Interviewer: The target is a DUF3658 domain-containing protein from Gammaproteobacteria: MDDEPKFDPPLTPEQQAQASALSDSELTEIDEAILRNTDTNWRKVARVVGSTMLNLEGKHKGLPDVFYAQRIKSLVKGGLLVSQGNLNRMRQSEVKRLKIENDKTS

The starting nanobody is: QVQLQESGGGLVQAGGSLRLSCAASGNIGRILMMGWYRQAPGKERELVASIMRSGWTFYADSVKGRFTISRDNAKNTVYLQMNSLKPEDTAVYYCAAYELQRSSDPGGFGPYEIYWGQGTQVTVSS

Where do they meet?

Designer: Mainly on the target's helices, where acidic D24, D31 and E32 lie near L27, L35, L75 and the loop residue L80. Nanobody numbering here is sequential. All structures are computed, and each effect comes from comparing predicted interfaces, with nothing measured.

Interviewer: Round one makes F109→L and Y112→W in the binder's CDR3. F109 touches target A19 and L27. Y112 contacts target T28, L75 and L80 and hydrogen-bonds to D31. What happens to the bound state?

Designer: It is predicted to be destabilised. The pose shifts, L109 moves to target F67, Q70 and R71, and W112 loses the hydrogen bond, which may contribute.

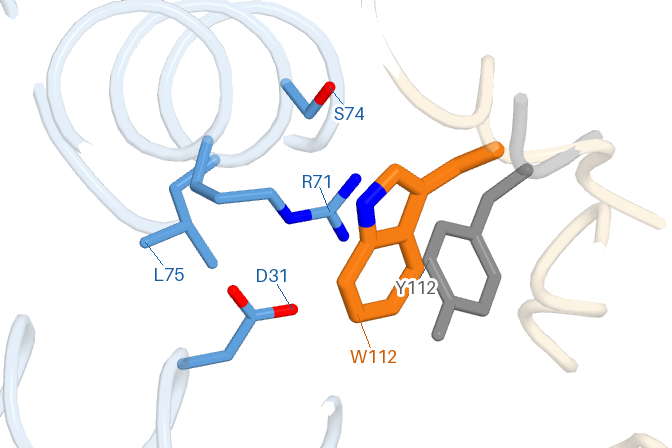
Y112→W near target D31, R71, S74 and L75, with the old binder overlaid on the new pose (old side chain gray, new orange, target blue). Here and below, any dashes link polar atoms that lie close in one sampled model; the text counts only contacts that most of the models share.

Interviewer: Next, R30→H in CDR1 and R53→K in CDR2. R30 rests against target D24; R53 grazes S25, T28 and E32. Stronger or weaker?

Designer: Weaker, in the prediction. H30 hydrogen-bonds to D24, but K53 has no lasting contact and the pose moves.

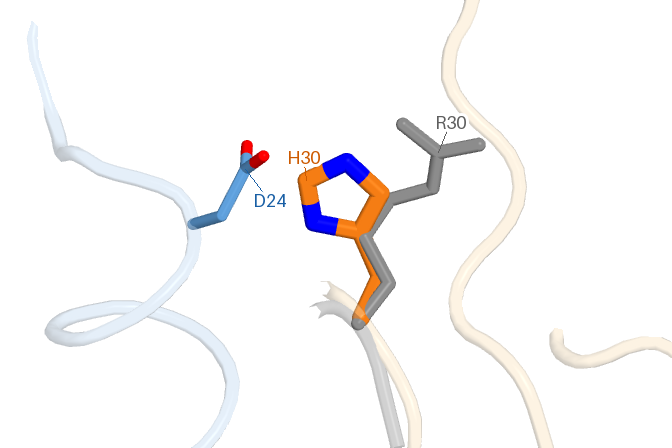
R30→H beside target D24.

Interviewer: Would R53→L, S54→E and L100→R bind any differently? S54 hydrogen-bonds to target E32, and L100 lies against L27 and T28.

Designer: Essentially no differently, as modelled, so the start remains the current lead. R100 forms salt bridges with target D24 and D31 but approaches positive R71, while E54 sits near negative E29 and E32. Attraction and repulsion may cancel.

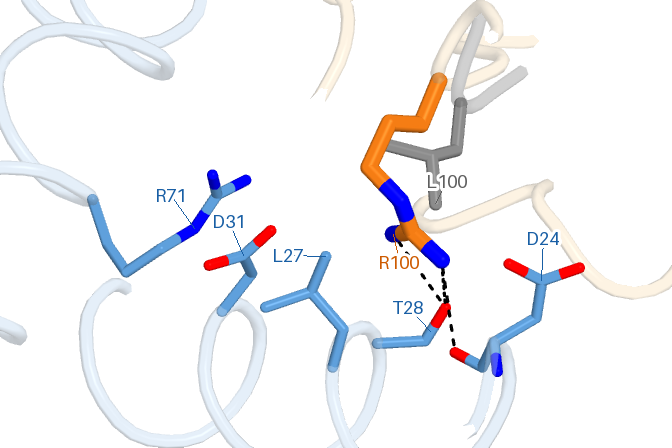
L100→R among target D24, L27, T28, D31 and R71.

Interviewer: How do R53→F and Y112→F affect the bound state? One replaces a glancing contact, the other the hydroxyl bonded to target D31.

Designer: The prediction is heavy destabilisation, with no reliable pose. The missing hydroxyl is a suspect, but F53 could also be responsible.

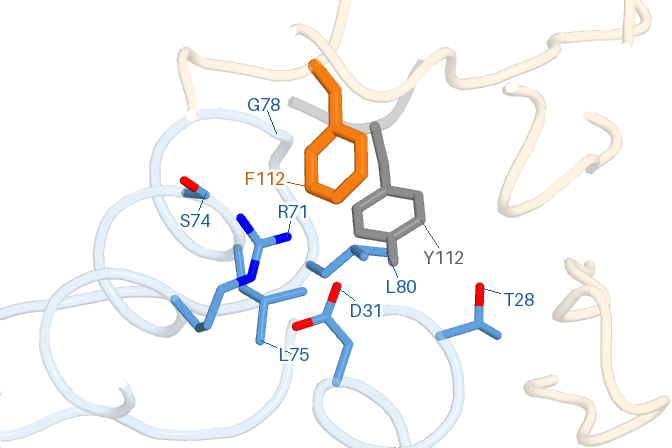
Y112→F with target T28, D31, L75 and L80.

Interviewer: Now M33→L, which touches target L80, and G107→S, which brushes Q16 and S20. Stronger or weaker?

Designer: Predicted stronger, and this becomes the current lead. L33 keeps L80, S107 makes only light contacts, and binder L32, F109 and P111 gain target L35, D24 and S74 respectively. The loops may be settling more snugly.

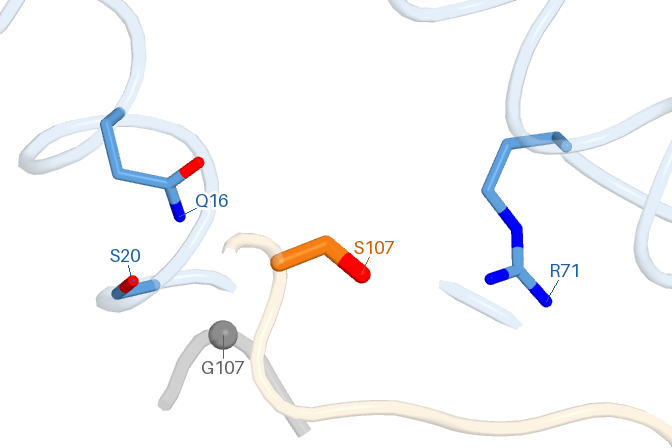
G107→S near target Q16, S20 and R71.

Interviewer: Do M52→L and W56→Y make a difference? M52 meets target E32 and L35; W56 meets R36.

Designer: Essentially none is predicted, so neither is kept. L52 retains only E32, while Y56 still meets R36, so a smaller ring seems sufficient there.

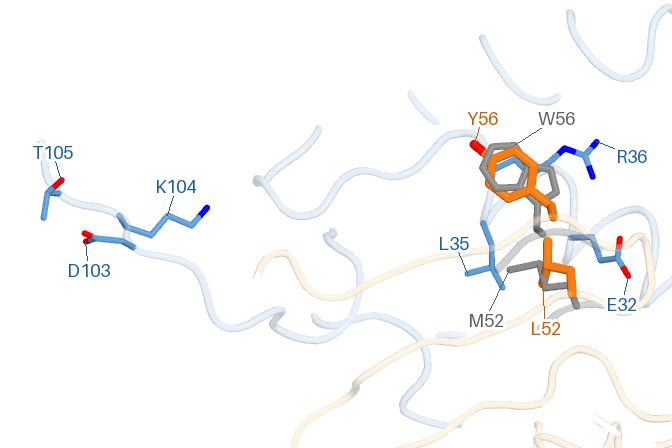
M52→L and W56→Y near target E32, L35 and R36.

Interviewer: G29→S changes a residue skimming target D24, S25 and T28, and Y112→L replaces D31's partner. And the bound state?

Designer: Greatly destabilised, by prediction. S29 gains a hydrogen bond to D24. L112 reaches target L75, G78 and L80 but loses T28 and D31, suggesting hydrophobic contact alone is insufficient.

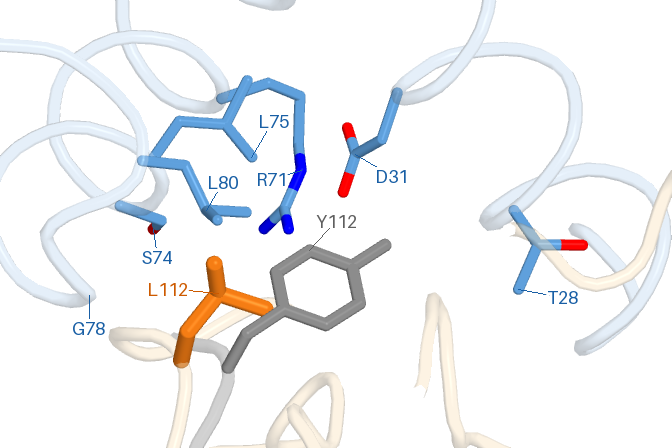
Y112→L with target T28, D31, L75, G78 and L80.

Interviewer: Then R30→L with W56→Y. In the current lead R30 forms a salt bridge with target D24, and W56 touches R36. Stronger or weaker?

Designer: Stronger, as computed, and both carry forward. L30 spreads across target D24, S25 and T28, and Y56 keeps R36. Framework residues E44, R45 and L47 also engage target K99 to E101. Leucine may cover the helix surface better than arginine, though its effect isn't isolated.

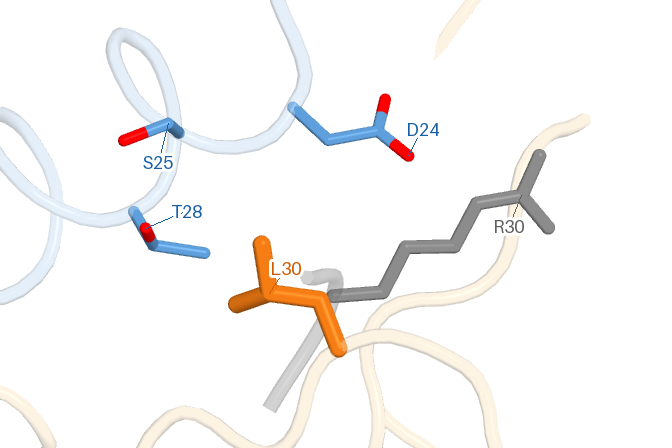
R30→L against target D24, S25 and T28.

Interviewer: Would L32→F, Y98→E and S107→F alter binding? L32 touches target T28 and E32, Y98 touches L80, and S107 has a backbone hydrogen bond to Q16.

Designer: Yes, predicted binding is much weaker. F32 touches more residues, but the Q16 bond and some framework contacts disappear. E98 also puts a charge against hydrophobic L80, which is probably costly.

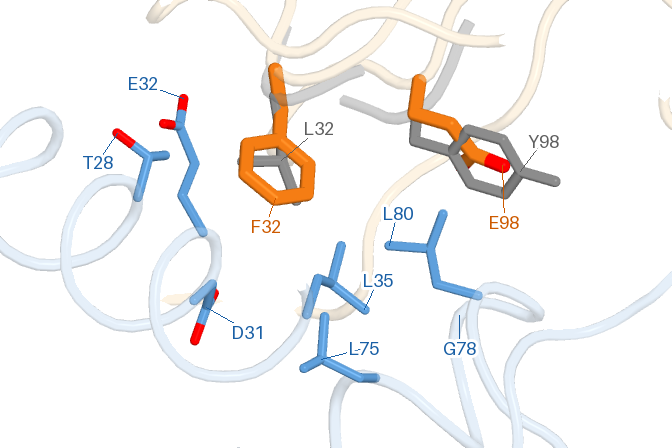
L32→F and Y98→E near target T28, D31, E32, L35 and L80.

Interviewer: What about the bound state with L30→D and Y112→W, replacing contacts around target D24 and D31?

Designer: It is severely destabilised in the model, and no dependable pose emerges. Aspartate could repel D24, and tryptophan lacks tyrosine's hydroxyl.

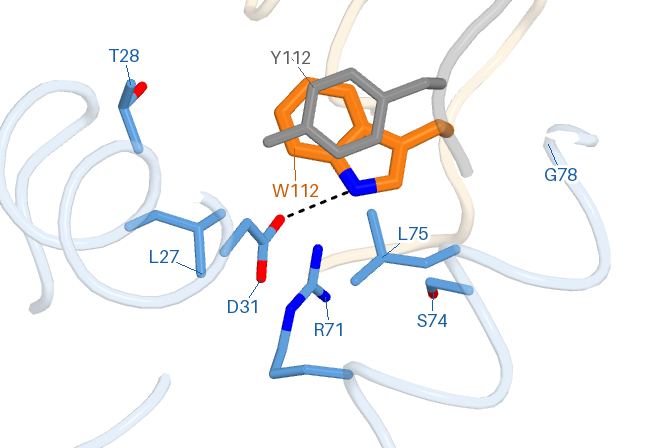
Y112→W with target L27, T28, D31 and L75.

Interviewer: S107→T and Y112→V change the partners of target Q16 and D31. Stronger or weaker?

Designer: Far weaker, by prediction. Both hydrogen bonds go, and V112 only skims target L75, L80 and their neighbours. Valine is probably too short for this space.

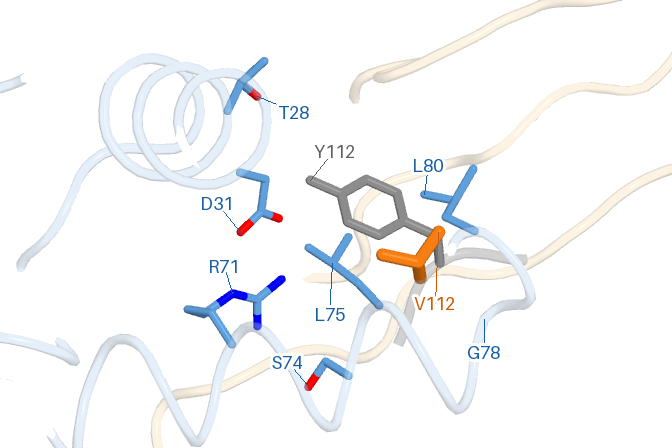
Y112→V with target T28, D31, L75 and L80.

Interviewer: Do Y56→L, R102→N and Y112→Q change binding? Y56 touches target R36, R102 bonds to D24 and the L22 backbone, and Y112 bonds to D31.

Designer: Yes, a large loss is predicted, in a different pose. L56 lands on target D31 and L80, while N102 and Q112 hardly engage. Removing several anchors together probably frees the binder to move.

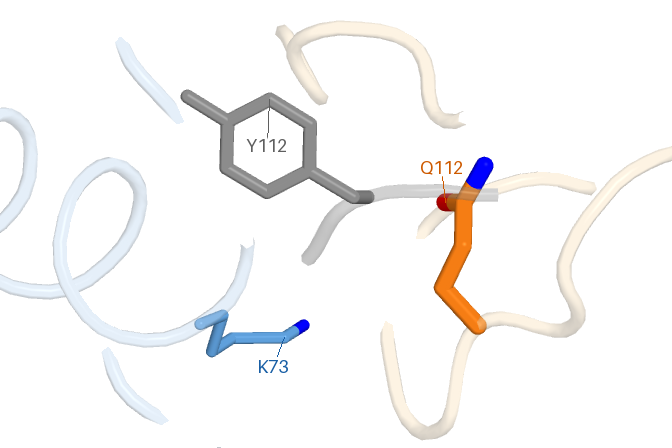
Y112→Q near target K73, with the old binder overlaid on the new pose.

Interviewer: How does the bound state take L30→N and Y56→R, at the contacts with target D24, S25, T28 and R36?

Designer: The model destabilises it sharply. N30 just grazes D24, and some framework contacts go. R56 sits beside target R36, where like charges probably repel.

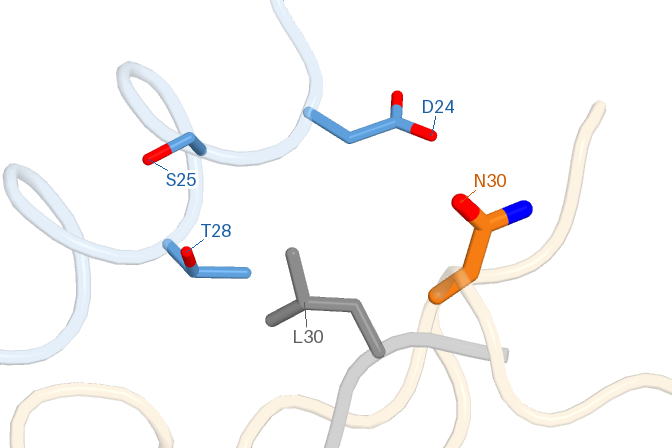
L30→N near target D24, S25 and T28.

Interviewer: Y98→D and F109→S replace rings touching target L80, and A19 and L27, respectively. Stronger or weaker?

Designer: Predicted much weaker, with the binder sitting differently. D98 hydrogen-bonds to target S74, and S109 drifts towards P10. Small polar residues presumably cannot cover those leucines.

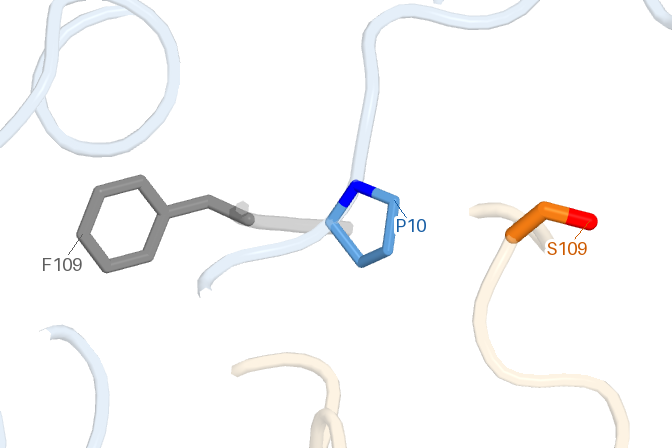
F109→S near target P10, with the old binder overlaid on the new pose.

Interviewer: Would F58→T and L100→S matter? F58 lies against target R97, and L100 against D24, L27 and T28.

Designer: Yes, modelled binding falls steeply. Neither replacement holds a contact and the pose shifts, plausibly because both are too short.

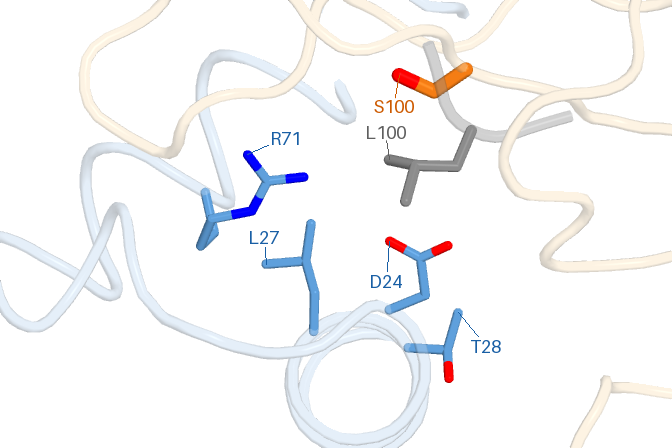
L100→S with target D24, L27, T28 and R71.

Interviewer: And the bound state with L30→M and Y56→G, again facing target D24, S25, T28 and R36?

Designer: Destabilised, the prediction says. M30 keeps leucine's contacts, but G56 loses R36 and some framework contacts vanish. The missing ring seems the likelier cause.

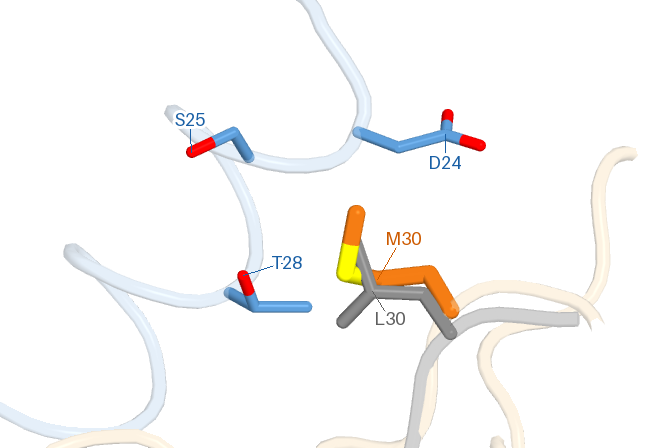
L30→M against target D24, S25 and T28.

Interviewer: Now M52→L, S103→G and G110→V. M52 touches target E32 and L35, S103 has no stable partner, and G110 brushes R71 and S74. Stronger or weaker?

Designer: Predicted stronger, and all three are kept. L52 retains E32, and G103 stays out of contact. V110 meets target L27 and makes backbone hydrogen bonds with R71 and S74, while F109 leaves L27 and gains K73. Valine may fill space that glycine leaves empty, though the credit can't be separated.

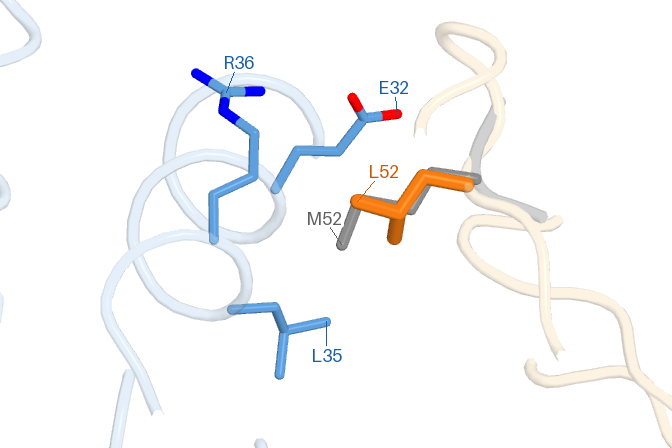
M52→L near target E32, L35 and R36.

Interviewer: Which design is best overall?

Designer: That one, with a confidently modelled interface and far stronger predicted binding than the start. It carries R30→L, M33→L, M52→L, W56→Y, S103→G, G107→S and G110→V: QVQLQESGGGLVQAGGSLRLSCAASGNIGLILLMGWYRQAPGKERELVASILRSGYTFYADSVKGRFTISRDNAKNTVYLQMNSLKPEDTAVYYCAAYELQRGSDPSGFVPYEIYWGQGTQVTVSS

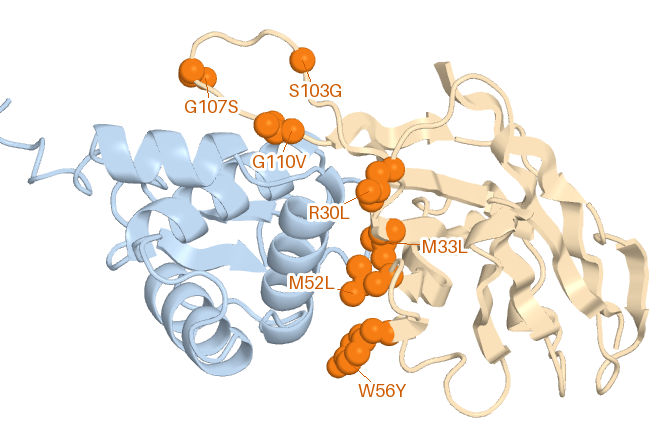
The final complex, target pale blue and binder pale orange, with changed side chains as orange spheres.

Interviewer: So what does this target want?

Designer: The predictions favor tyrosine at binder position 112, with its ring against target L75 and L80 and its hydroxyl at D31. Every variant replacing it fares worse, though always alongside other changes.

They also favor nonpolar coverage: binder L30 and L100 around target D24 and T28, V110 on L27, and L33 and Y98 on L80. Rings suit binder positions 56, 58 and 109. The best design's polar links include binder S54 to target E32, R102 to D24, and framework backbone bonds to K99 and E101.

They disfavor acidic residues at binder positions 30 and 98, positive charge facing target R36, and cutting large contact residues down to small ones. Extra salt bridges or hydrogen bonds alone do not guarantee a predicted gain.